Side-chain swaps in a minibinder against a bacterial thioesterase-like protein

The starting design was a helical minibinder of 76 residues, modelled with its fourth helix lying across helices and strands of its target, a bacterial thioesterase-like protein.

Target sequence: MSAGIAAPFDAYRDRVRAEWIDHNGHMNMGYYLVVFDWATDEFWRWIGLDDAHRRARRVTTFCLEAHVTYHREVREGDPLRFRTRLLAHDEKRVHFFHEMVHAEQAYLAATNEVLSLHVSQETRRGAPMAPEVLARLARIQAAHDALPRPAQVGRTMGLGAGPTTR

Starting binder sequence: MKKLIEDFFPFLSEEEQEELLRAFEEGTPEEFEALARRFFAEAEAAGKDPGKIKFGKDMFGVLLKMKPSAWFIANN

The two are predicted to dock like this:
């Protein structure tokens, strides 16, 4: 067993449910958001920002930015695997990236790049994370810095073939 | 945003959907949460379709975490 940090974090699994499918037979765009949010919740728990910690410290996290890309459709019953990597952090912000992968066929279905803010519910403002959480984030960051940078990170929307095809 | 509320909160009347949208866009996170939870409780008490209510509850988790106001952006 590696004594290291999982790189990427990949513990969240799910399966496409019938109720997630719209009238056209495609996974509802809104349910991509829901499922990525569930992946984010698992990532928070893994970092140490679980329900008990949040209640004891009276803290929460807000999503400042989220950028989703859609690559390939999934169908009812498809098994899903999520991979999450820490891109960067400071004392009160966490920048991370999810991949939704078809668990059997191994293709990338969608991605979600997220920037989140740690917030004190007492002050209603951004606040530093607890020292033990920051220490764990530092270890995770070191492990995840070794991963290749995803092509989707930092992309702006546009017609990517434009200038190179004049 | 209006489309997400329409799609995920079909058990609410048009007036209720507009009220929820206004709370999301103009209210505090606490006001939005309280309104949504009241609507869920009323829909359950009225015996509305549990599957449709579940769509709303799933999306509600997302909406609570989206950027609630400019002052939460860490520029202070």
């Amino acid at each position: 067993m590696s004594a290291g940090i999982a790189a990427p974090f990949d513990a969240y699994r799910d399966r496409v449910r019938a109720e997630w499918i719209d009238h056209n037979g495609h996974m509802n765009m809104g349910y991509y958001l829901v499922v990525f949010d569930w992946a984010t919740d698992e990532f928070w728990r893994w970092i140490g920002l679980d329900d008990a910690h949040r209640r004891a410290r009276r803290v929460t996290t807000f999503c400042l930015e989220a950028h989703v890309t859609y690559h390939r459709e999934v169908r009812e019953g498809d098994p899903l695997r999520f991979r999450t990597r820490l891109l960067a952090h400071d004392e009160k912000r966490v920048h991370f990236f999810h991949e939704m992968v078809h668990a059997e066929q191994a293709y990338l279905a969608a991605t979600n790049e997220v920037l989140s803010l740690h917030v004190s519910q007492e002050t209603r403002r951004g606040a530093p994370m607890a020292p033990e959480v920051l220490a764990r984030l530092a270890r995770i960051q070191a492990a995840h810095d070794a991963l290749p940078r995803p092509a989707q990170v930092g992309r702006t929307m546009g017609l990517g073939a434009g200038p190179t095809t004049r | 945003m209006k489309k997400l509320i329409e799609d995920f909160f079909p058990f609410l009347s048009e007036e209720e959907q507009e009220e929820l949208l206004r709370a999301f866009e103009e209210g505090t996170p606490e006001e939005f949460e309280a309104l949504a939870r009241r609507f869920f409780a009323e829909a359950e008490a009225a015996g509305k379709d549990p599957g449709k209510i579940k769509f709303g509850k799933d999306m509600f988790g997302v909406l609570l975490k989206m950027k609630p106001s400019a002052w939460f952006i860490a520029n202070n």

Along that fourth helix, binder Phe55 and Asp58 met target Tyr31, while binder Met59 and Val62 rested on the target helix running from Gly30 to Asp37. Binder Lys65 formed salt bridges with target Asp37 and Asp41 and a backbone hydrogen bond with target Cys63, and binder Pro68 lay on target Phe62. From the other helices, binder Phe8 reached in beside target Gly30, and binder Glu30 paired with target Arg124. All structures and all shifts in binding described here came from prediction, not experiment.

Step 1 changed binder Phe8 to Leu and Asn76 to Leu. Phe8, in the first helix, lay against target Asn28, Gly30 and Tyr31, while Asn76 at the chain's end only grazed target Arg125. The variant scored far below the starting design and could not be placed reliably on the target. Losing the aromatic ring seems the likelier cause, though the two swaps were not separated.

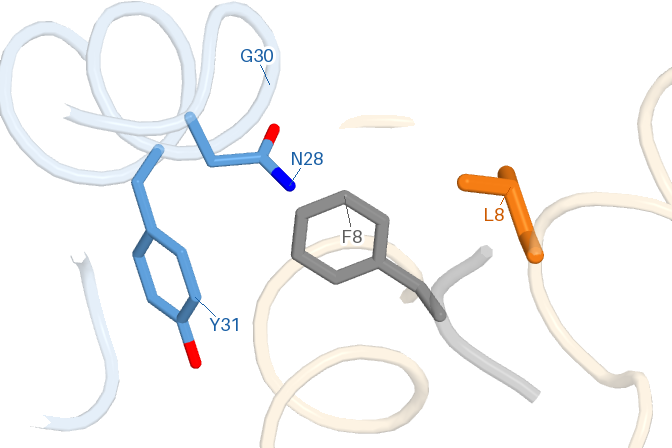
Binder Phe8 to Leu, with the old side chain in gray, the new one in orange, and target Asn28, Gly30 and Tyr31 in blue. Each close-up shows one of several predicted models, with close polar atoms joined by dashes; the text counts only contacts that most of the models share.

Step 2 swapped binder Phe55 to Gln in the fourth helix, where the ring had rested on target Glu19 and Tyr31. Predicted affinity was higher, and this design became the current lead. Gln55 stayed against Tyr31 and hydrogen-bonded to the backbone of Glu19. Binder Lys54 also gained a salt bridge with Glu19, although binder Asp58 now sat near that like charge. An amide probably suits this partly polar spot because it can satisfy a backbone group, which a phenyl ring cannot.

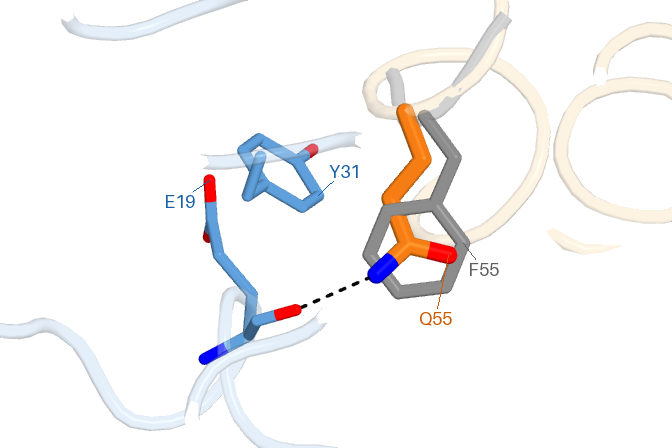
Binder Phe55 to Gln, beside target Glu19 and Tyr31.

Step 3 lengthened binder Asp58 to Glu. Besides lying near target Glu19, the aspartate hydrogen-bonded to target Tyr31 and nestled against that residue, Val34 and Trp38. The result scored far below the current lead, with no dependable binding arrangement. The extra methylene may have been hard to accommodate in this version of the interface.

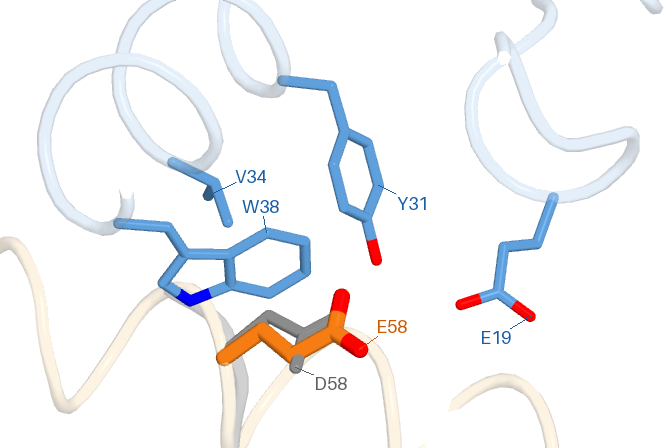
Binder Asp58 to Glu, laid onto the earlier design's pose, with target Glu19, Tyr31, Val34 and Trp38.

In step 4 the swap was binder Phe8 to Trp, at the position covering target Asn28, Gly30 and Tyr31. Predicted affinity was much lower. The binder shifted, and Trp8 lay on target Leu33 instead. Among other rearrangements, the hydrogen bond to the backbone of target Cys63 passed from binder Lys65 to Ser69. Glycine leaves a shallow space on a helix surface, and the one at Gly30 may fit a phenyl ring better than the larger indole.

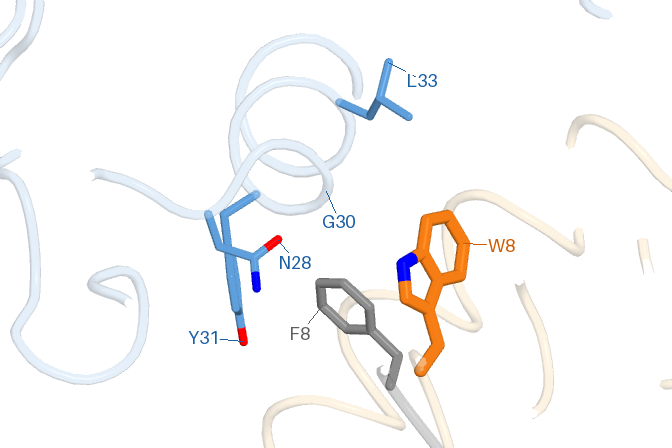
Binder Phe8 to Trp, with target Asn28, Gly30, Tyr31 and Leu33.

Step 5 combined binder Gln55 to Glu with Trp71 to Asp, both in the fourth helix. Gln55 had bonded to the backbone of target Glu19 and touched target Tyr31, and Trp71 had leaned on target Arg124. This pair scored far below the current lead, and the model found no convincing placement. Glutamate cannot donate a hydrogen bond as glutamine does and could repel Glu19, while aspartate gives up a broad packing surface. Either change could have been responsible.

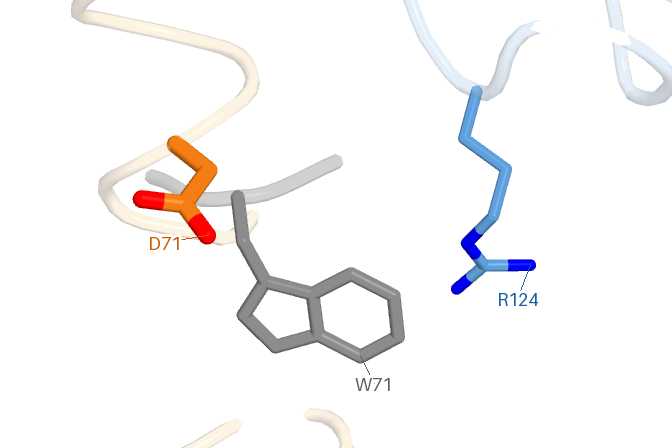
Binder Trp71 to Asp, next to target Arg124.

Step 6 paired binder Asp58 to Glu with Trp71 to Asp, altering the contacts with target Tyr31, Val34 and Trp38 at one site and target Arg124 at the other. Predicted affinity was far lower, and the binder's position was uncertain. Since Glu58 alone had already done similar damage to this lead, the step revealed little about Trp71.

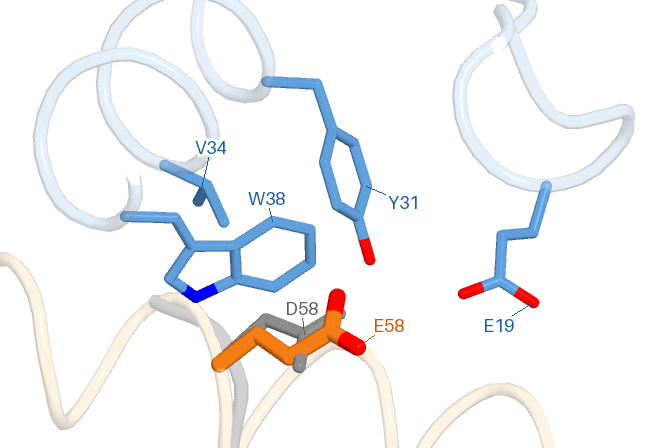
Binder Asp58 to Glu, superimposed on the earlier design's pose, among target Glu19, Tyr31, Val34 and Trp38.

Step 7 changed binder Ala34 to Arg, at a third-helix position with no lasting contact with the target. It scored about level with the current lead and was not kept. The arginine also stayed out of the interface, which probably explains the lack of effect.

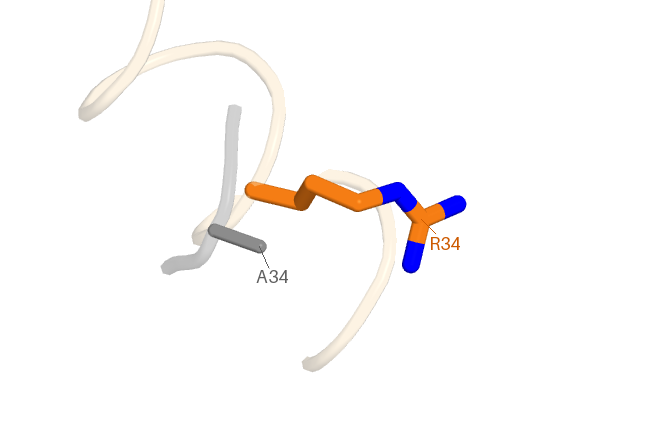
Binder Ala34 to Arg, with no target residue near enough to draw.

Step 8 swapped binder Ile73 to Leu, late in the fourth helix, where isoleucine touched Phe62 and Leu117 on the target's strands. Predicted affinity was essentially unchanged, and the current lead stood. Leu73 made no consistent contact, but binder Phe72 came onto Leu117, perhaps compensating. Target Glu19 lost both its salt bridge with binder Lys54 and its closeness to binder Asp58, changes that may have offset each other.

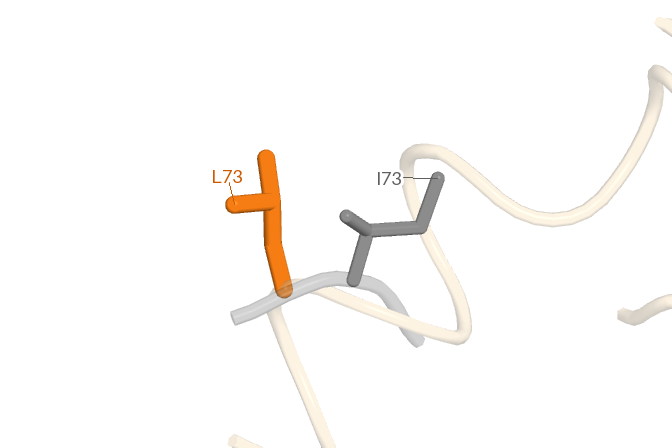
Binder Ile73 to Leu, with the old binder laid onto the new pose and no target residue close enough to draw.

Step 9 enlarged two fourth-helix residues, binder Gly61 to His and Ala74 to Tyr. The glycine had just brushed target Asp37, and the alanine target Leu117, Arg125 and Gly126. The variant scored on a par with the current lead and was set aside. His61 remained marginal, whereas Tyr74 spread over target Phe62, Leu117, Val119, Arg124 and Arg125. Binder Ala70 also met Phe62, and binder Trp71 moved from Arg124 to target Leu64. The contacts do not explain why this added packing brought no gain.

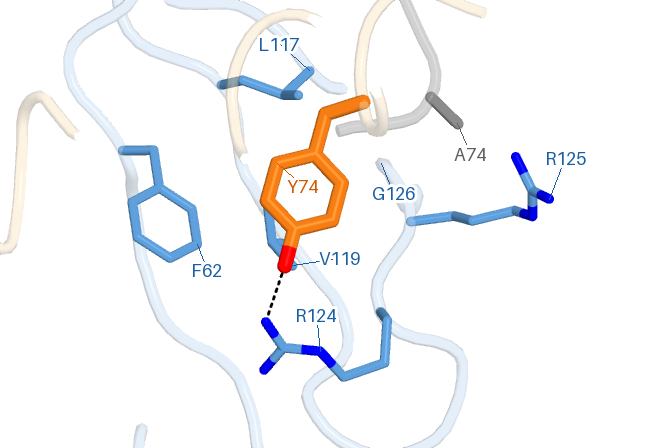
Binder Ala74 to Tyr, with target Phe62, Leu117, Val119, Arg124, Arg125 and Gly126.

Step 10 changed binder Pro68 to Glu and Ala70 to Gln, two fourth-helix residues that had no steady hold on the target in the current lead. Predicted affinity came out higher, and both swaps joined Gln55 in the new lead. The binder shifted so that Glu68 lay on target Phe62, while Gln70 stayed clear. Binder Ser69 replaced Lys65 in bonding to the backbone of target Cys63, and binder Phe72 reached target Leu117. Binder Gln55 settled against target Glu19, which lost its charge interactions with binder Lys54 and Asp58. Removing a proline may have let the helix seat differently, but neither swap was tested alone.

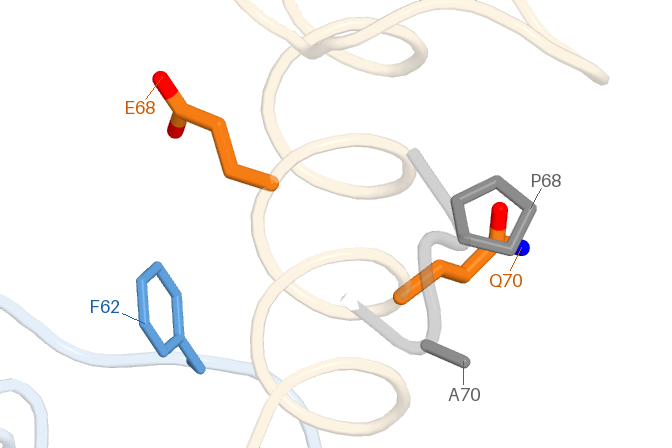
Binder Pro68 to Glu and Ala70 to Gln, with target Phe62 and the old binder laid onto the new pose.

Step 11 tried binder Asp58 to Trp with Phe72 to Ile. Asp58 still bonded to target Tyr31 beside Val34 and Trp38, and Phe72 covered target Phe62, Leu117 and Val119. The design scored far below the current lead and yielded no trustworthy complex. Tryptophan may have crowded its site while removing the acceptor for Tyr31, and isoleucine may have covered the strands poorly.

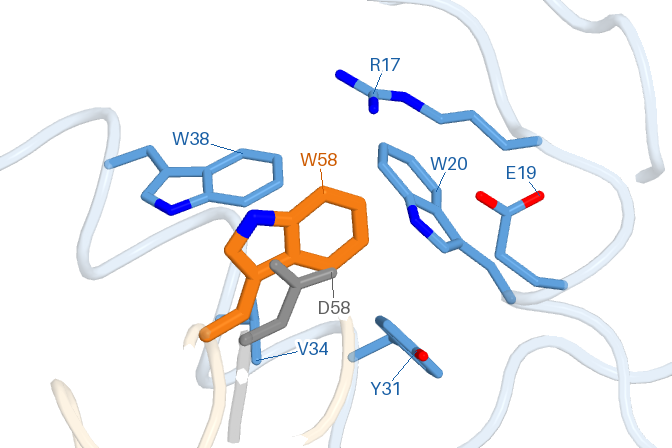
Binder Asp58 to Trp, with target Arg17, Glu19, Trp20, Tyr31, Val34 and Trp38.

Step 12 coupled binder Asp58 to Trp with Asn76 to Ile, replacing the partner of target Tyr31 and a terminal residue that only skimmed target Arg124. Predicted affinity was much lower, again without a reliable placement. Trp58, shared with the previous step, is the natural suspect, although it was never isolated.

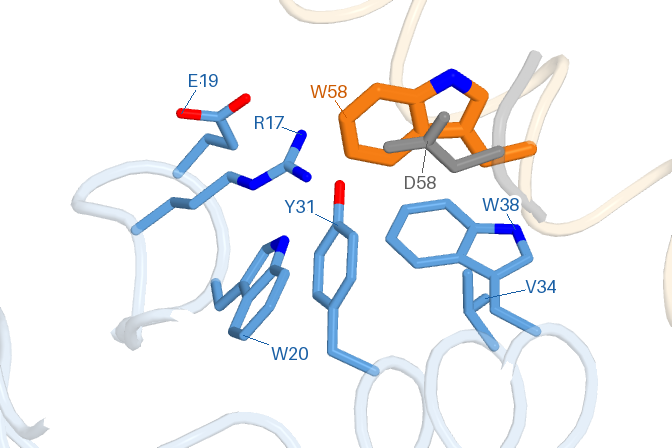
Binder Asp58 to Trp, shown near target Tyr31, Val34 and Trp38 along with Arg17, Glu19 and Trp20.

Step 13 swapped binder Ser69 to Leu and Phe72 to Val. The serine had bonded to the backbone of target Cys63, and the ring had lain across target Phe62, Leu117 and Val119. This variant scored far below the current lead. Leu69 touched target Phe62 and Leu64 but lacked the hydrogen bond, and Val72 touched target Phe62 and Arg124 while leaving Leu117 and Val119. Binder Val62 also lost target Leu33. The new packing apparently could not make up for the lost bond and ring together.

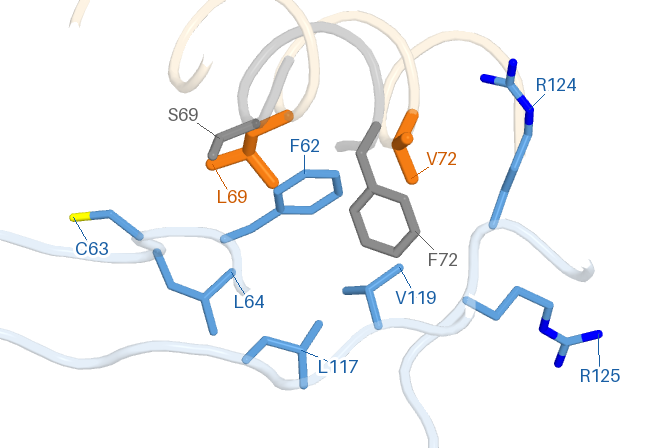
Binder Phe72 to Val and Ser69 to Leu, with target residues including Phe62, Cys63, Leu64, Leu117, Val119 and Arg124.

Step 14 changed binder Arg37 to Glu and Asp58 to Glu. Arg37, in the third helix, had no regular target contact, while Asp58 engaged target Tyr31, Val34 and Trp38. The pair scored above the current lead and was carried forward. Glu58 kept the hydrogen bond to Tyr31 and the packing against Trp38, and binder Glu37 stayed off the target. New hydrogen bonds linked binder Asp7 to target Asn28 and binder Gln55 to Tyr31. The contrast with steps 3 and 6 suggests that Glu58 depends on its surroundings. The shift in step 10 may have made room for it, or the charge reversal at binder position 37 may have helped indirectly.

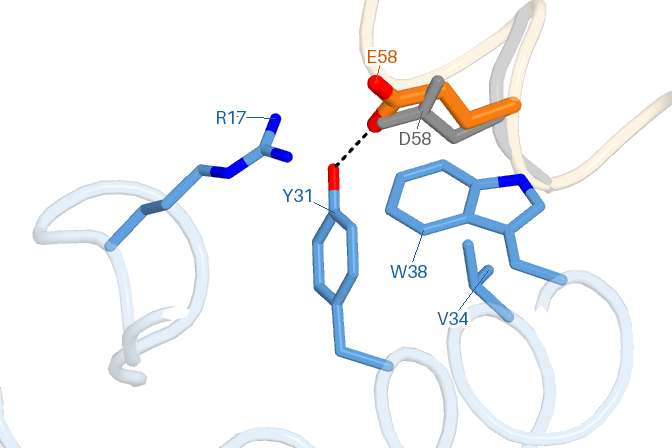
Binder Asp58 to Glu, with target Arg17, Tyr31, Val34 and Trp38.

Step 15 combined binder Ser13 to Thr, in a loop that did not engage the target, with Met59 to Leu, at the position resting on target Gly30. Predicted affinity hardly moved, and neither swap was kept. Thr13 remained uninvolved, and Leu59 only grazed target Gly30 and Val34, suggesting that methionine's closer contact was not essential.

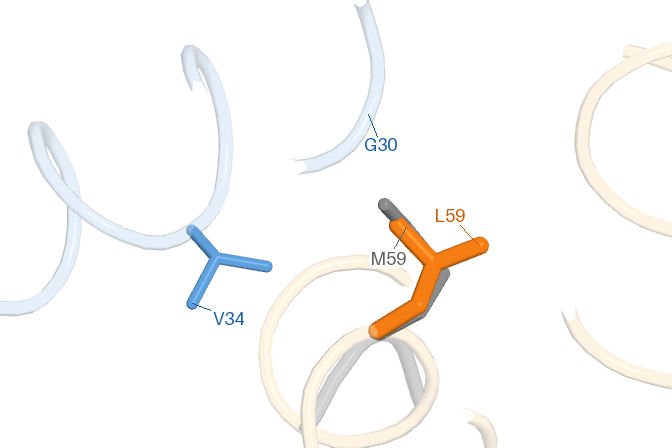
Binder Met59 to Leu, beside target Gly30 and Val34.

Step 16 changed binder Lys2 to Arg and Ile73 to Leu. Lys2, in the first helix, lay outside the interface, and Ile73 now rested on target Leu64. The design scored about even with the current lead, which stayed in place. Arg2 found no partner, and Leu73 lightly touched target Cys63 and Leu64. As in step 8, the branching of this side chain seemed to matter little.

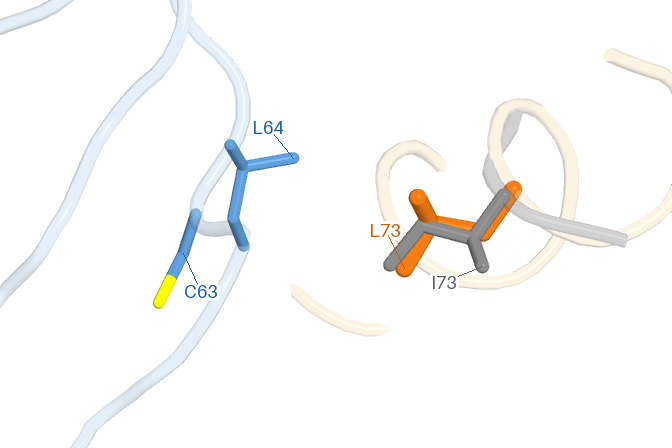
Binder Ile73 to Leu, near target Cys63 and Leu64.

Step 17 brought together binder Met59 to Leu and Ile73 to Leu, at the contacts with target Gly30 and Leu64. Predicted affinity stayed about the same, so the current lead was retained. Leu59 brushed target Gly30 and Val34, Leu73 held on to Leu64, and binder Glu58 gained contact with Val34. Both positions appeared to tolerate a similar hydrophobic residue.

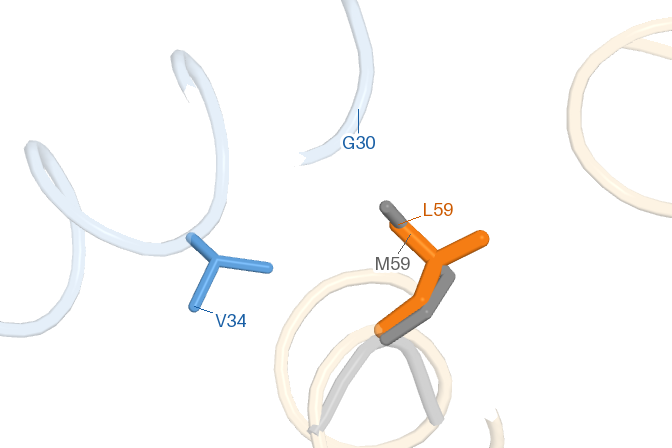
Binder Met59 to Leu, shown with target Gly30 and Val34.

Step 18 swapped binder Glu58 to Val and Val62 to Glu. Glu58 had bonded to target Tyr31 and touched Trp38, while Val62 sat on target Leu33, Val34 and Asp37. The variant scored below the current lead. Val58 touched only Val34, and Glu62 kept the old neighbours but put a negative charge beside Asp37. Packing between binder Gln55 and Tyr31, and between binder Lys65 and Asp37, also disappeared. Charge repulsion and the missing hydrogen bond could both have contributed.

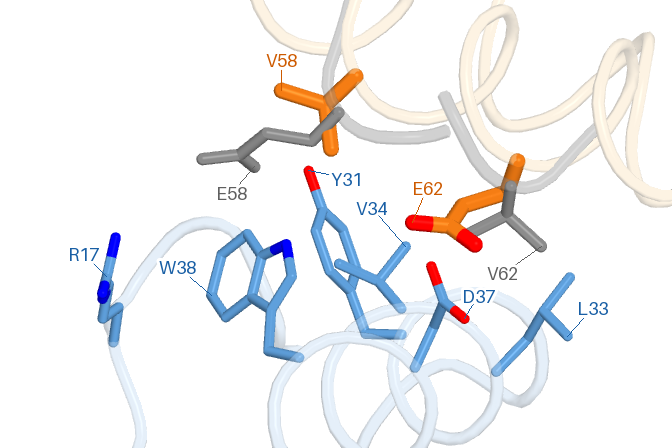
Binder Val62 to Glu and Glu58 to Val, with target Arg17, Tyr31, Leu33, Val34, Asp37 and Trp38.

The best design overall came from step 14 and scored far above the start, with a confidently predicted interface. It carried Arg37 to Glu, Phe55 to Gln, Asp58 to Glu, Pro68 to Glu and Ala70 to Gln.

Final binder sequence: MKKLIEDFFPFLSEEEQEELLRAFEEGTPEEFEALAERFFAEAEAAGKDPGKIKQGKEMFGVLLKMKESQWFIANN

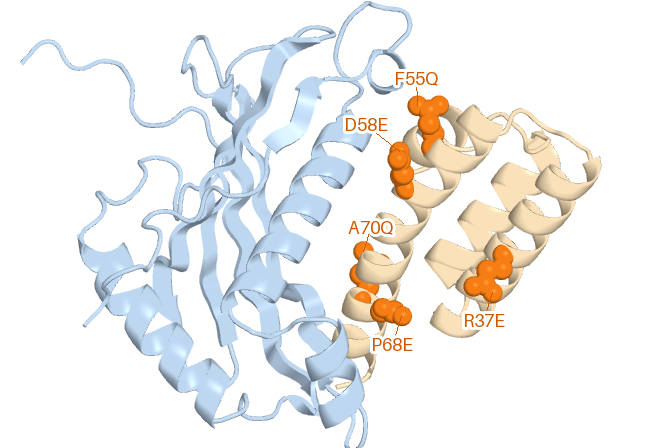
The whole final complex, with the target in pale blue, the binder in pale orange, and side chains that differ from the start as orange spheres.

Around target Glu19 and Tyr31, the predictions favored hydrogen-bonding partners: a neutral amide at binder position 55 and an acid at 58, with glutamate there succeeding only in the later design that also carried Glu37. Along the neighbouring target helix, the best models kept binder Phe8 over Gly30, methionine or leucine at 59, a small nonpolar residue at 62, and Lys65 facing target Asp37 and Asp41. On the strands, they favored binder Ser69 bonded to the backbone of target Cys63, binder Phe72 across target Phe62, Leu117 and Val119, isoleucine or leucine at 73, and the binder's Glu68 and Gln70 pair over proline and alanine.

The predictions argued against tryptophan at binder position 8. Less directly, because the swaps came in pairs, they also argued against leucine at 8, tryptophan or valine at 58, acids at 55 or 62 beside the target's own acids, and giving up Ser69 or the ring at 72. Simply adding bulk at binder positions 61 and 74 brought no predicted benefit.